# Recognition of a DUF1273 protein by a minibinder

The target, a DUF1273 domain-containing protein from a Clostridiales bacterium: MNLCNITPPEQTCCFTGHRRIQPSQVEELNKRLSSIIDTLYKEGVRHFRCGGALGFDSLAALAVIRSKREHSDIRLILILPCIDQTHGWSRADERIYERIRESADEVVYTATEYSRQNMLLRDRALVDGCGICVAYMNSASGGTGYTVRYAVRSGLRVLNLGKSAIPIFTTA

The starting binder, 75 residues long: QQFLLVVHKGGGPSRLISEDSADKFLKVMKKVLPDEEAYEELKRLLEEKDDKGVNKFFIKHLKTIEKRMKERRKQ

Structure prediction before any mutation:
């Protein structure tokens, strides 16, 4: 039995990106996210996976939620590293997360408790079974870099909205 | 191998994919569920492979589990 039933990879997109987004970039990123989701939808993408973290993950999930209002066959899937992911978050961030979780069609927990190993396992589970990865990567180091490299090695089409040198498709 | 729990908003079946992690998962659930009755219910649902029952169970208890796990994790 599979996480999202037997969904073709070409119909499934994951998002990965930095946990910190400069406030001055949020409006532009929201526009680019809406545009790229619309383009992917027209190409047949229906399942969108988000990791549930702060920053880009949240912007991407909210953009998918907006697109679900126009396209009832869009599915939002959260791929979470542990049950208590919001430990230590502000109340404001927790409320946004709760709204996103309430709107998701599926919530997948890849582990029970936090650990660095469990975060890496989540990053792989986010990518596995997807055909497309939309990234916000300004630096190749760190967790976003890890996830993008895994996506490239796995044969995914990677579209980077950030500054890194990886060749990307951009519809913004 | 990894533990994987799927919770469906629409009431579909929940799944635990990695049996290697099931022991660790149940040890944590015993500590964070509201009482022993809830823990025994979860064990029964998993043992019977009642995937819809597991999903309903987590919809009911998720907020409590999350709260108590955060409390256990404080520094």
């Amino acid at each position: 039995m599979n996480l999202c039933n037997i969904t073709p990879p070409e119909q499934t997109c994951c998002f990965t990106g930095h946990r910190r987004i400069q406030p001055s970039q949020v409006e532009e990123l929201n526009k680019r996210l809406s545009s790229i989701i619309d383009t992917l939808y027209k190409e047949g993408v229906r399942h969108f996976r988000c990791g549930g973290a702060l920053g880009f993950d949240s912007l991407a999930a909210l953009a998918v939620i907006r697109s679900k209002r126009e396209h009832s066959d869009i599915r939002l899937i959260l791929i979470l590293p542990c049950i208590d992911q919001t430990h230590g978050w502000s109340r404001a961030d927790e409320r946004i997360y709760e709204r996103i979780r309430e709107s998701a069609d599926e919530v997948v927990y890849t582990a029970t408790e936090y650990s660095r190993q469990n975060m890496l396992l989540r990053d792989r589970a986010l990518v596995d079974g997807c055909g497309i990865c939309v990234a916000y990567m300004n630096s190749a180091s760190g967790g976003t870099g890890y996830t993008v490299r895994y996506a490239v090695r796995s044969g995914l089409r990677v579209l980077n909205l950030g500054k890194s040198a990886i060749p990307i498709f951009t519809t913004a | 191998q990894q533990f994987l729990l799927v919770v469906h908003k629409g009431g579909g079946p929940s799944r635990l994919i990695s049996e290697d992690s099931a022991d660790k998962f149940l040890k944590v659930m015993k500590k964070v569920l509201p009482d022993e009755e809830a823990y025994e219910e979860l064990k029964r649902l998993l043992e019977e492979k009642d995937d819809k029952g597991v999903n309903k169970f987590f919809i009911k208890h998720l907020k409590t589990i999350e709260k108590r796990m955060k409390e256990r994790r404080k520094q």

The site has two parts. The binder's first strand pairs with the target's strand at Val107 and Tyr109. Its third helix and the following loop lie across target Ile83 and a polar surface that includes Asp84, His87, Glu94 and Arg101.

All structures and binding effects here are computed estimates that await experimental confirmation. Each variant alters the current lead, the best binder so far.

## The paired strand and the third helix

In terms of predicted binding, F3Y with E66F is a large step backward from the starting design. The binder's ring at position 3 moves from target Ala111 to Val108 and Thr110. Binder Phe66 lies against target Ile83, Arg101 and Tyr109 but cannot replace the glutamate's salt bridge to Arg101. Either change could be responsible.

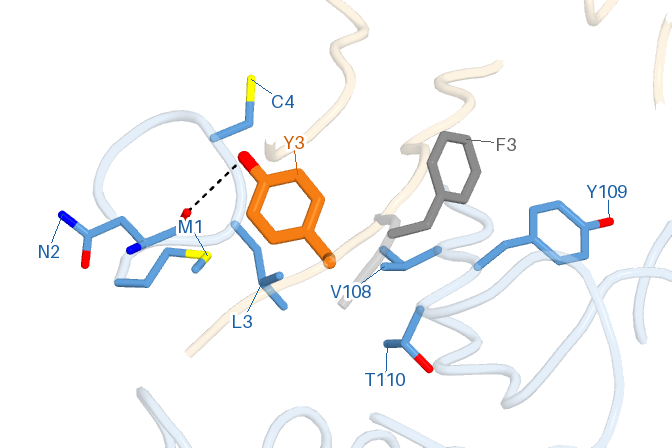
F3Y near target Val108 and Thr110, with the old binder laid onto the new pose, the old side chain gray, the new one orange and target residues blue. Throughout, dashed lines are the polar contacts of just the one model drawn; the text counts only contacts that most of the models share.

What is modeled next is L5W, H8R and E66Y together, and the combination appears to impair binding severely. Binder Trp5 preserves the backbone pairing, Arg8 adds a salt bridge to target Glu106, and Tyr66 hydrogen-bonds to target Arg101 and Tyr109. These gains may fail to offset the lost charge pair at position 66 and binder Lys70's lost hydrogen bond to target Thr86.

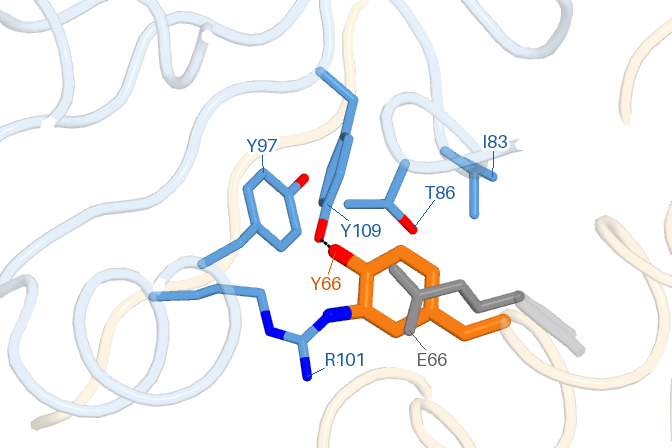
E66Y among target Ile83, Thr86, Tyr97, Arg101 and Tyr109.

Introduced into the binder, L5R, K24Y and M29S give a lower predicted affinity. Binder Arg5 exchanges the leucine's backbone pairing with target Tyr109 for a salt bridge to Glu106. The pose shifts, and binder Val6 replaces Val7 opposite target Val107, so the strand seems to slip out of register. Binder Tyr24 reaches target Thr112, while Ser29 makes no lasting contact.

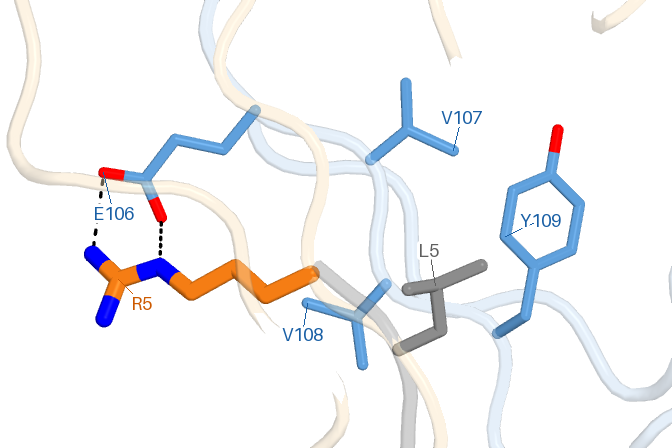
L5R beside the target strand from Glu106 to Tyr109.

If M69N is made, binding is expected to be much poorer. The methionine spans target Ile83, Asp84, Thr112 and Glu113, whereas the shorter, polar asparagine reaches only Asp84. Binder Ile65 and Lys70 also lose contacts, suggesting that a long nonpolar side chain here helps seat the helix.

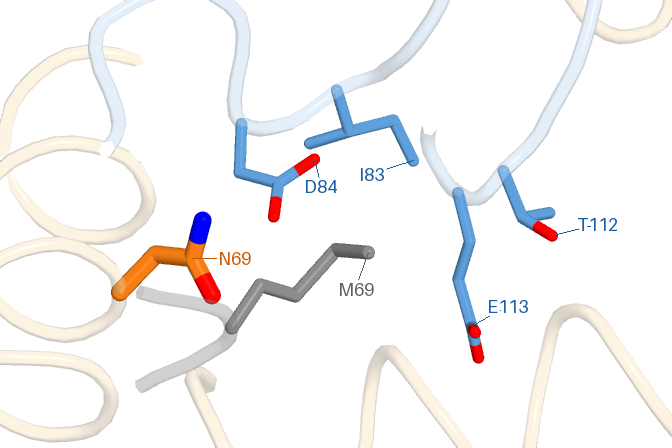
M69N with target Ile83, Asp84, Thr112 and Glu113.

## The rim and beyond

In terms of predicted binding, K24Y alone is neither a gain nor a loss relative to the current lead, still the starting design. Unlike the lysine, the tyrosine rests on target Thr112 and hydrogen-bonds to Glu113, but binder Val28 loses touch with that glutamate. The earlier setback involving K24Y therefore probably comes from L5R or M29S.

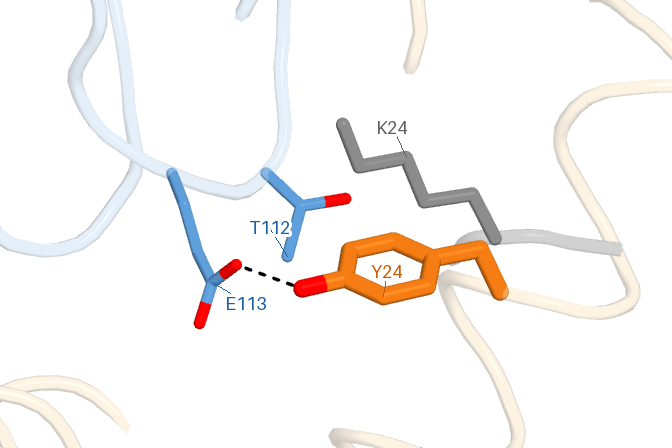
K24Y beside target Thr112 and Glu113.

What is modeled in this case is S18N, and it appears to enhance binding. Neither serine nor asparagine at this loop position engages the target consistently, so the contacts do not explain the gain. This variant becomes the current lead.

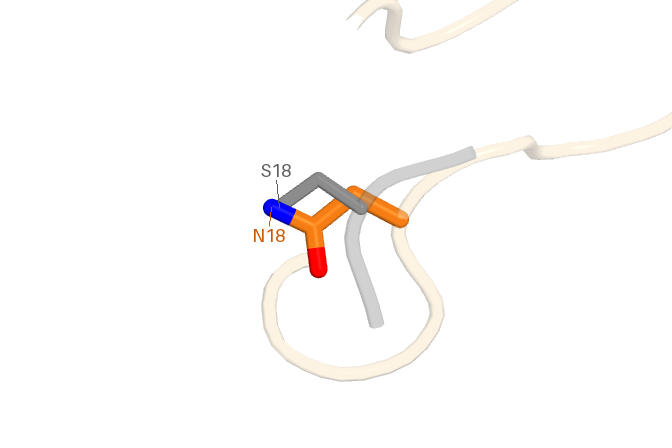
S18N, with no target residue near enough to be drawn.

## The end of the strand

Introduced into the new lead, V7I gives a predicted affinity that is essentially conserved. Isoleucine keeps the backbone hydrogen bond to target Val107 and, being larger, reaches Tyr109. That contact seems to count for little by itself, and the variant is set aside.

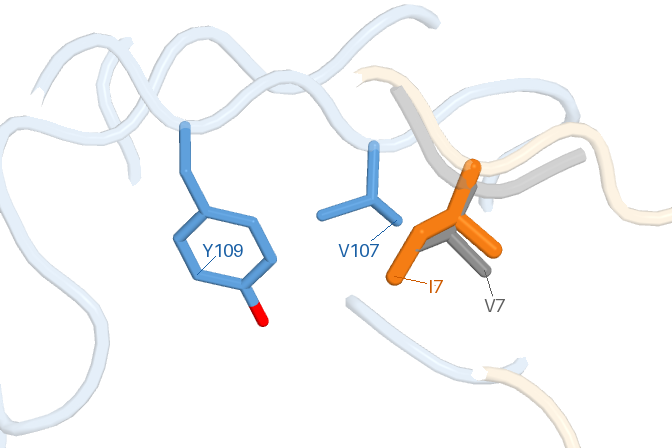
V7I with target Val107 and Tyr109.

If V7I and K9P are made together, binding is expected to be better. Binder Lys9 hydrogen-bonds to the target backbone at Glu102 and Asp105; proline gives up those bonds and nestles against Glu102, Ala104 and Val107. Binder Ile7 now touches target Val107 as well as Tyr109. Since V7I alone is neutral, the gain points to proline, by itself or with isoleucine, perhaps because its rigid ring steadies the strand's end. Both changes are carried forward.

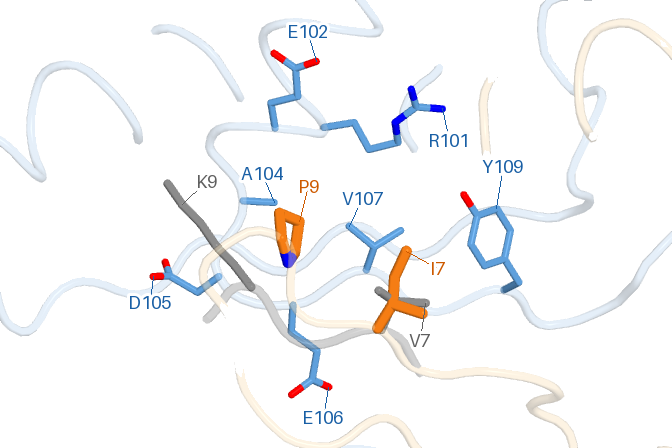
K9P and V7I with target Glu102, Ala104, Val107 and Tyr109.

## The third helix and its trailing loop

In terms of predicted binding, I65V with K74R is level with the current lead, which stays in place. The smaller valine largely withdraws from target Ile83, and binder position 74 only grazes target His87 with either side chain. Close contact from position 65 thus seems dispensable.

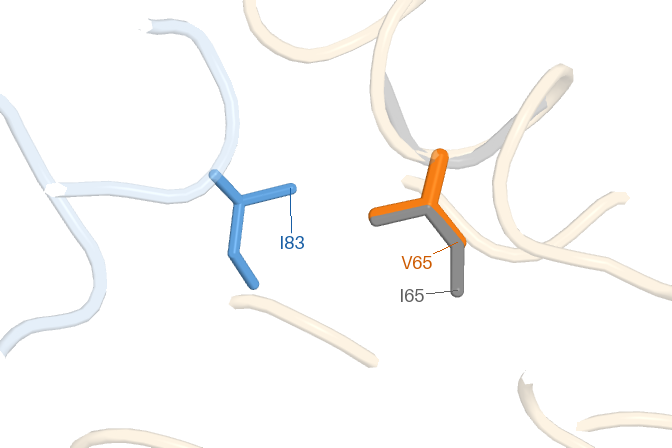
I65V beside target Ile83.

Modeled together, L62F, K63I and R73M appear to impair binding greatly. Binder Phe62 adds contact with target Tyr109, and Ile63 gives up only a marginal approach to target Glu98 and Arg101. Binder Met73 still meets target His87 but loses the arginine's salt bridge and hydrogen bond to Asp84, along with its contact with Tyr114. That loss is a plausible cause, though it is not isolated.

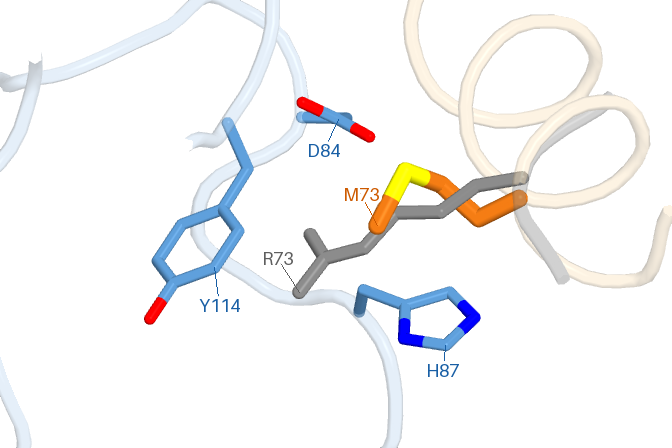
R73M with target Asp84, His87 and Tyr114.

Introduced into the binder, I7V, M29V and R73S give a predicted affinity that is badly compromised. Binder Val7 retains only its backbone pairing, and Val29 loses the methionine's glancing contacts. Serine at 73, like methionine, keeps target His87 but releases Asp84 and Tyr114. The repeated pattern strengthens the case for arginine.

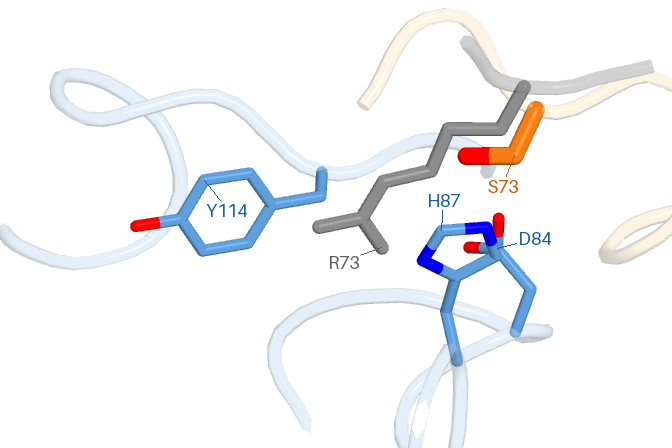
R73S with target Asp84, His87 and Tyr114.

## Side chains along the strand and helix

If I7V, H8N and S14T are made, binding is expected to be poorer. Binder Asn8 lacks the histidine's hydrogen bond to target Glu106, Val7 no longer leans on target Val107, and Pro9 parts from target Glu102 and Ala104. Binder position 14 remains out of steady contact, so a looser strand end is the likelier explanation.

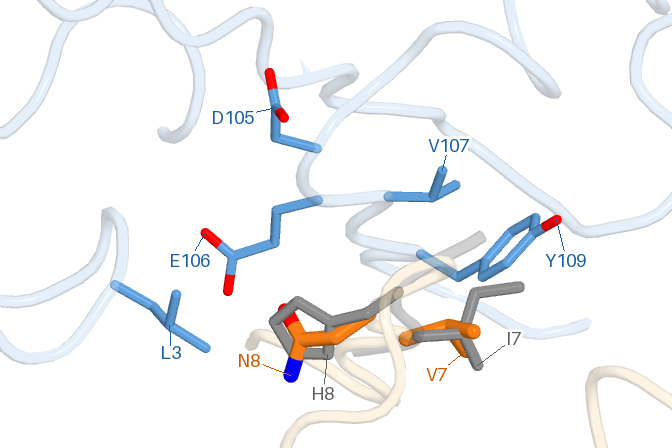
I7V and H8N with target Asp105, Glu106, Val107 and Tyr109.

In terms of predicted binding, M69K is a large step backward from the current lead. Lysine touches target Asp84 and hydrogen-bonds to the backbone of Thr112, but abandons Ile83 and Glu113. Taken with M69N, this suggests that length is not enough: the position favors a nonpolar side chain despite the nearby acids.

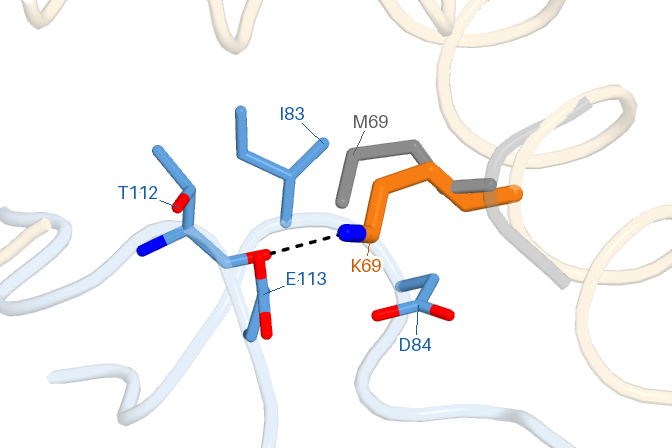
M69K with target Ile83, Asp84, Thr112 and Glu113.

What is modeled here is V6F with S14A and F58M, and the set appears to enhance binding. Binder Phe6 presents a larger surface to the valine's partners, target Glu106 and Val108, while binder positions 14 and 58 make no stable contact before or after. Binder Phe3 moves onto target Tyr109, Ala111 and Thr112, and binder Leu4 loses a backbone hydrogen bond to Tyr109. Better packing along the strand is plausible, but no single change can be credited. All three enter the current lead.

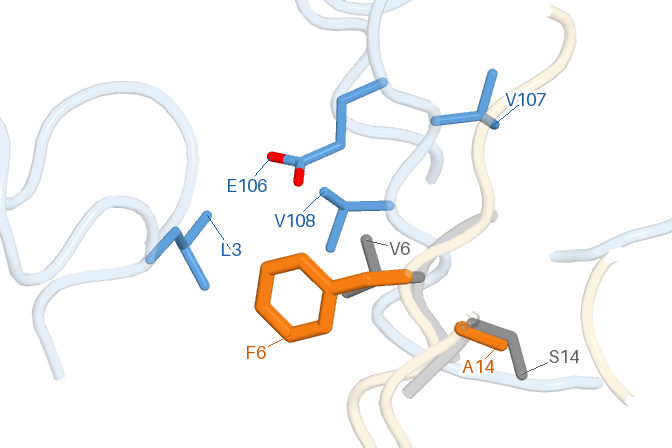
V6F and S14A with target Leu3, Glu106, Val107 and Val108.

## Around target Arg101

Introduced into this lead, L62I leaves the predicted affinity about the same. Either isomer rests against target Arg101. Elsewhere gains and losses seem to balance: binder Lys63 forms a salt bridge to target Glu102, for example, while binder Ile65 leaves target Ile83. The change is not retained.

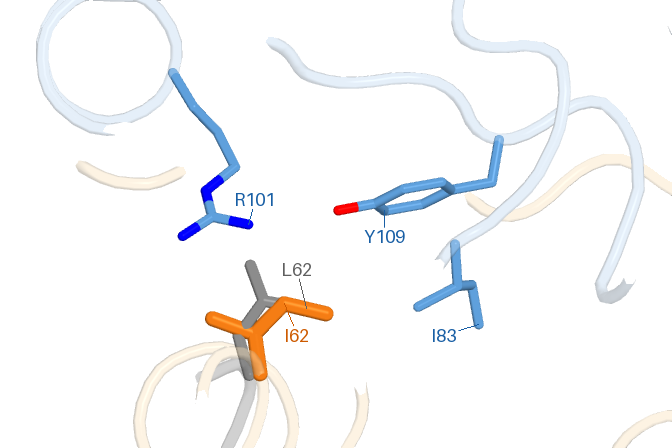
L62I with target Ile83, Arg101 and Tyr109.

If E66K is made, binding is expected to be far poorer. The charge reversal breaks the salt bridge to target Arg101, and new bridges to target Glu94 and Glu98 apparently do not compensate. This isolated change agrees with the variants carrying phenylalanine or tyrosine here, suggesting that the specific pairing with Arg101 matters more than attraction to the neighboring acids.

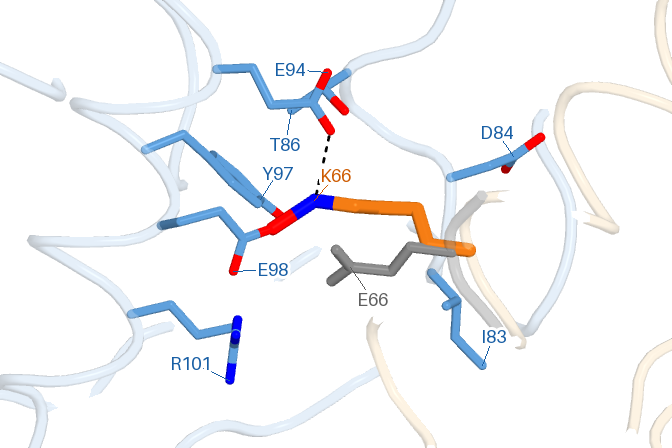
E66K among target Ile83, Asp84, Glu94, Glu98 and Arg101.

## The interface as a whole

The best design carries V6F, V7I, K9P, S14A, S18N and F58M, and is predicted to bind far better than the start, with a confidently modeled interface.

Its sequence: QQFLLFIHPGGGPARLINEDSADKFLKVMKKVLPDEEAYEELKRLLEEKDDKGVNKFMIKHLKTIEKRMKERRKQ

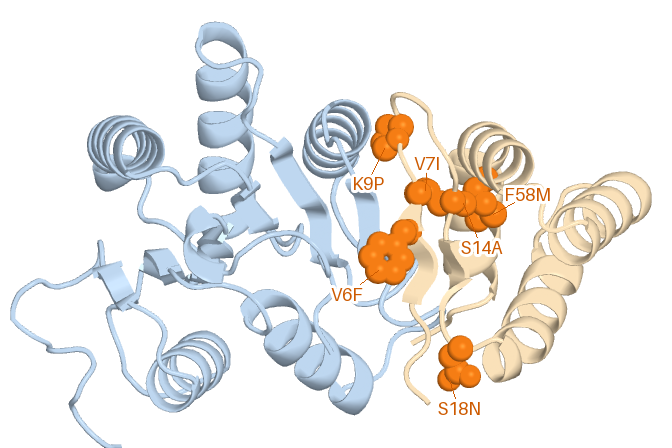
The final complex, with the target pale blue, the binder pale orange and side chains that differ from the start as orange spheres.

The predictions favor a binder strand held in register, with Leu5 and Ile7 pairing through their backbones to target Tyr109 and Val107. They support a nonpolar side chain such as phenylalanine at binder position 6, histidine at 8 facing target Glu106, and proline at 9 alongside isoleucine at 7, although most of this evidence comes from combined changes. Binder Asn18 is favored for reasons the contacts do not reveal.

Along the binder's third helix and trailing loop, the predictions favor acidic Glu66 opposite target Arg101, long nonpolar Met69 against target Ile83, and probably Arg73 bridging to target Asp84. Conservative changes at binder positions 62 and 65 are tolerated. The predictions argue against polar or charged replacements at 69, lysine at 66 and, less directly, aromatic rings at 66, arginine at 5 and removal of the arginine at 73. On this target, new contacts appear to be a poor exchange for those anchors.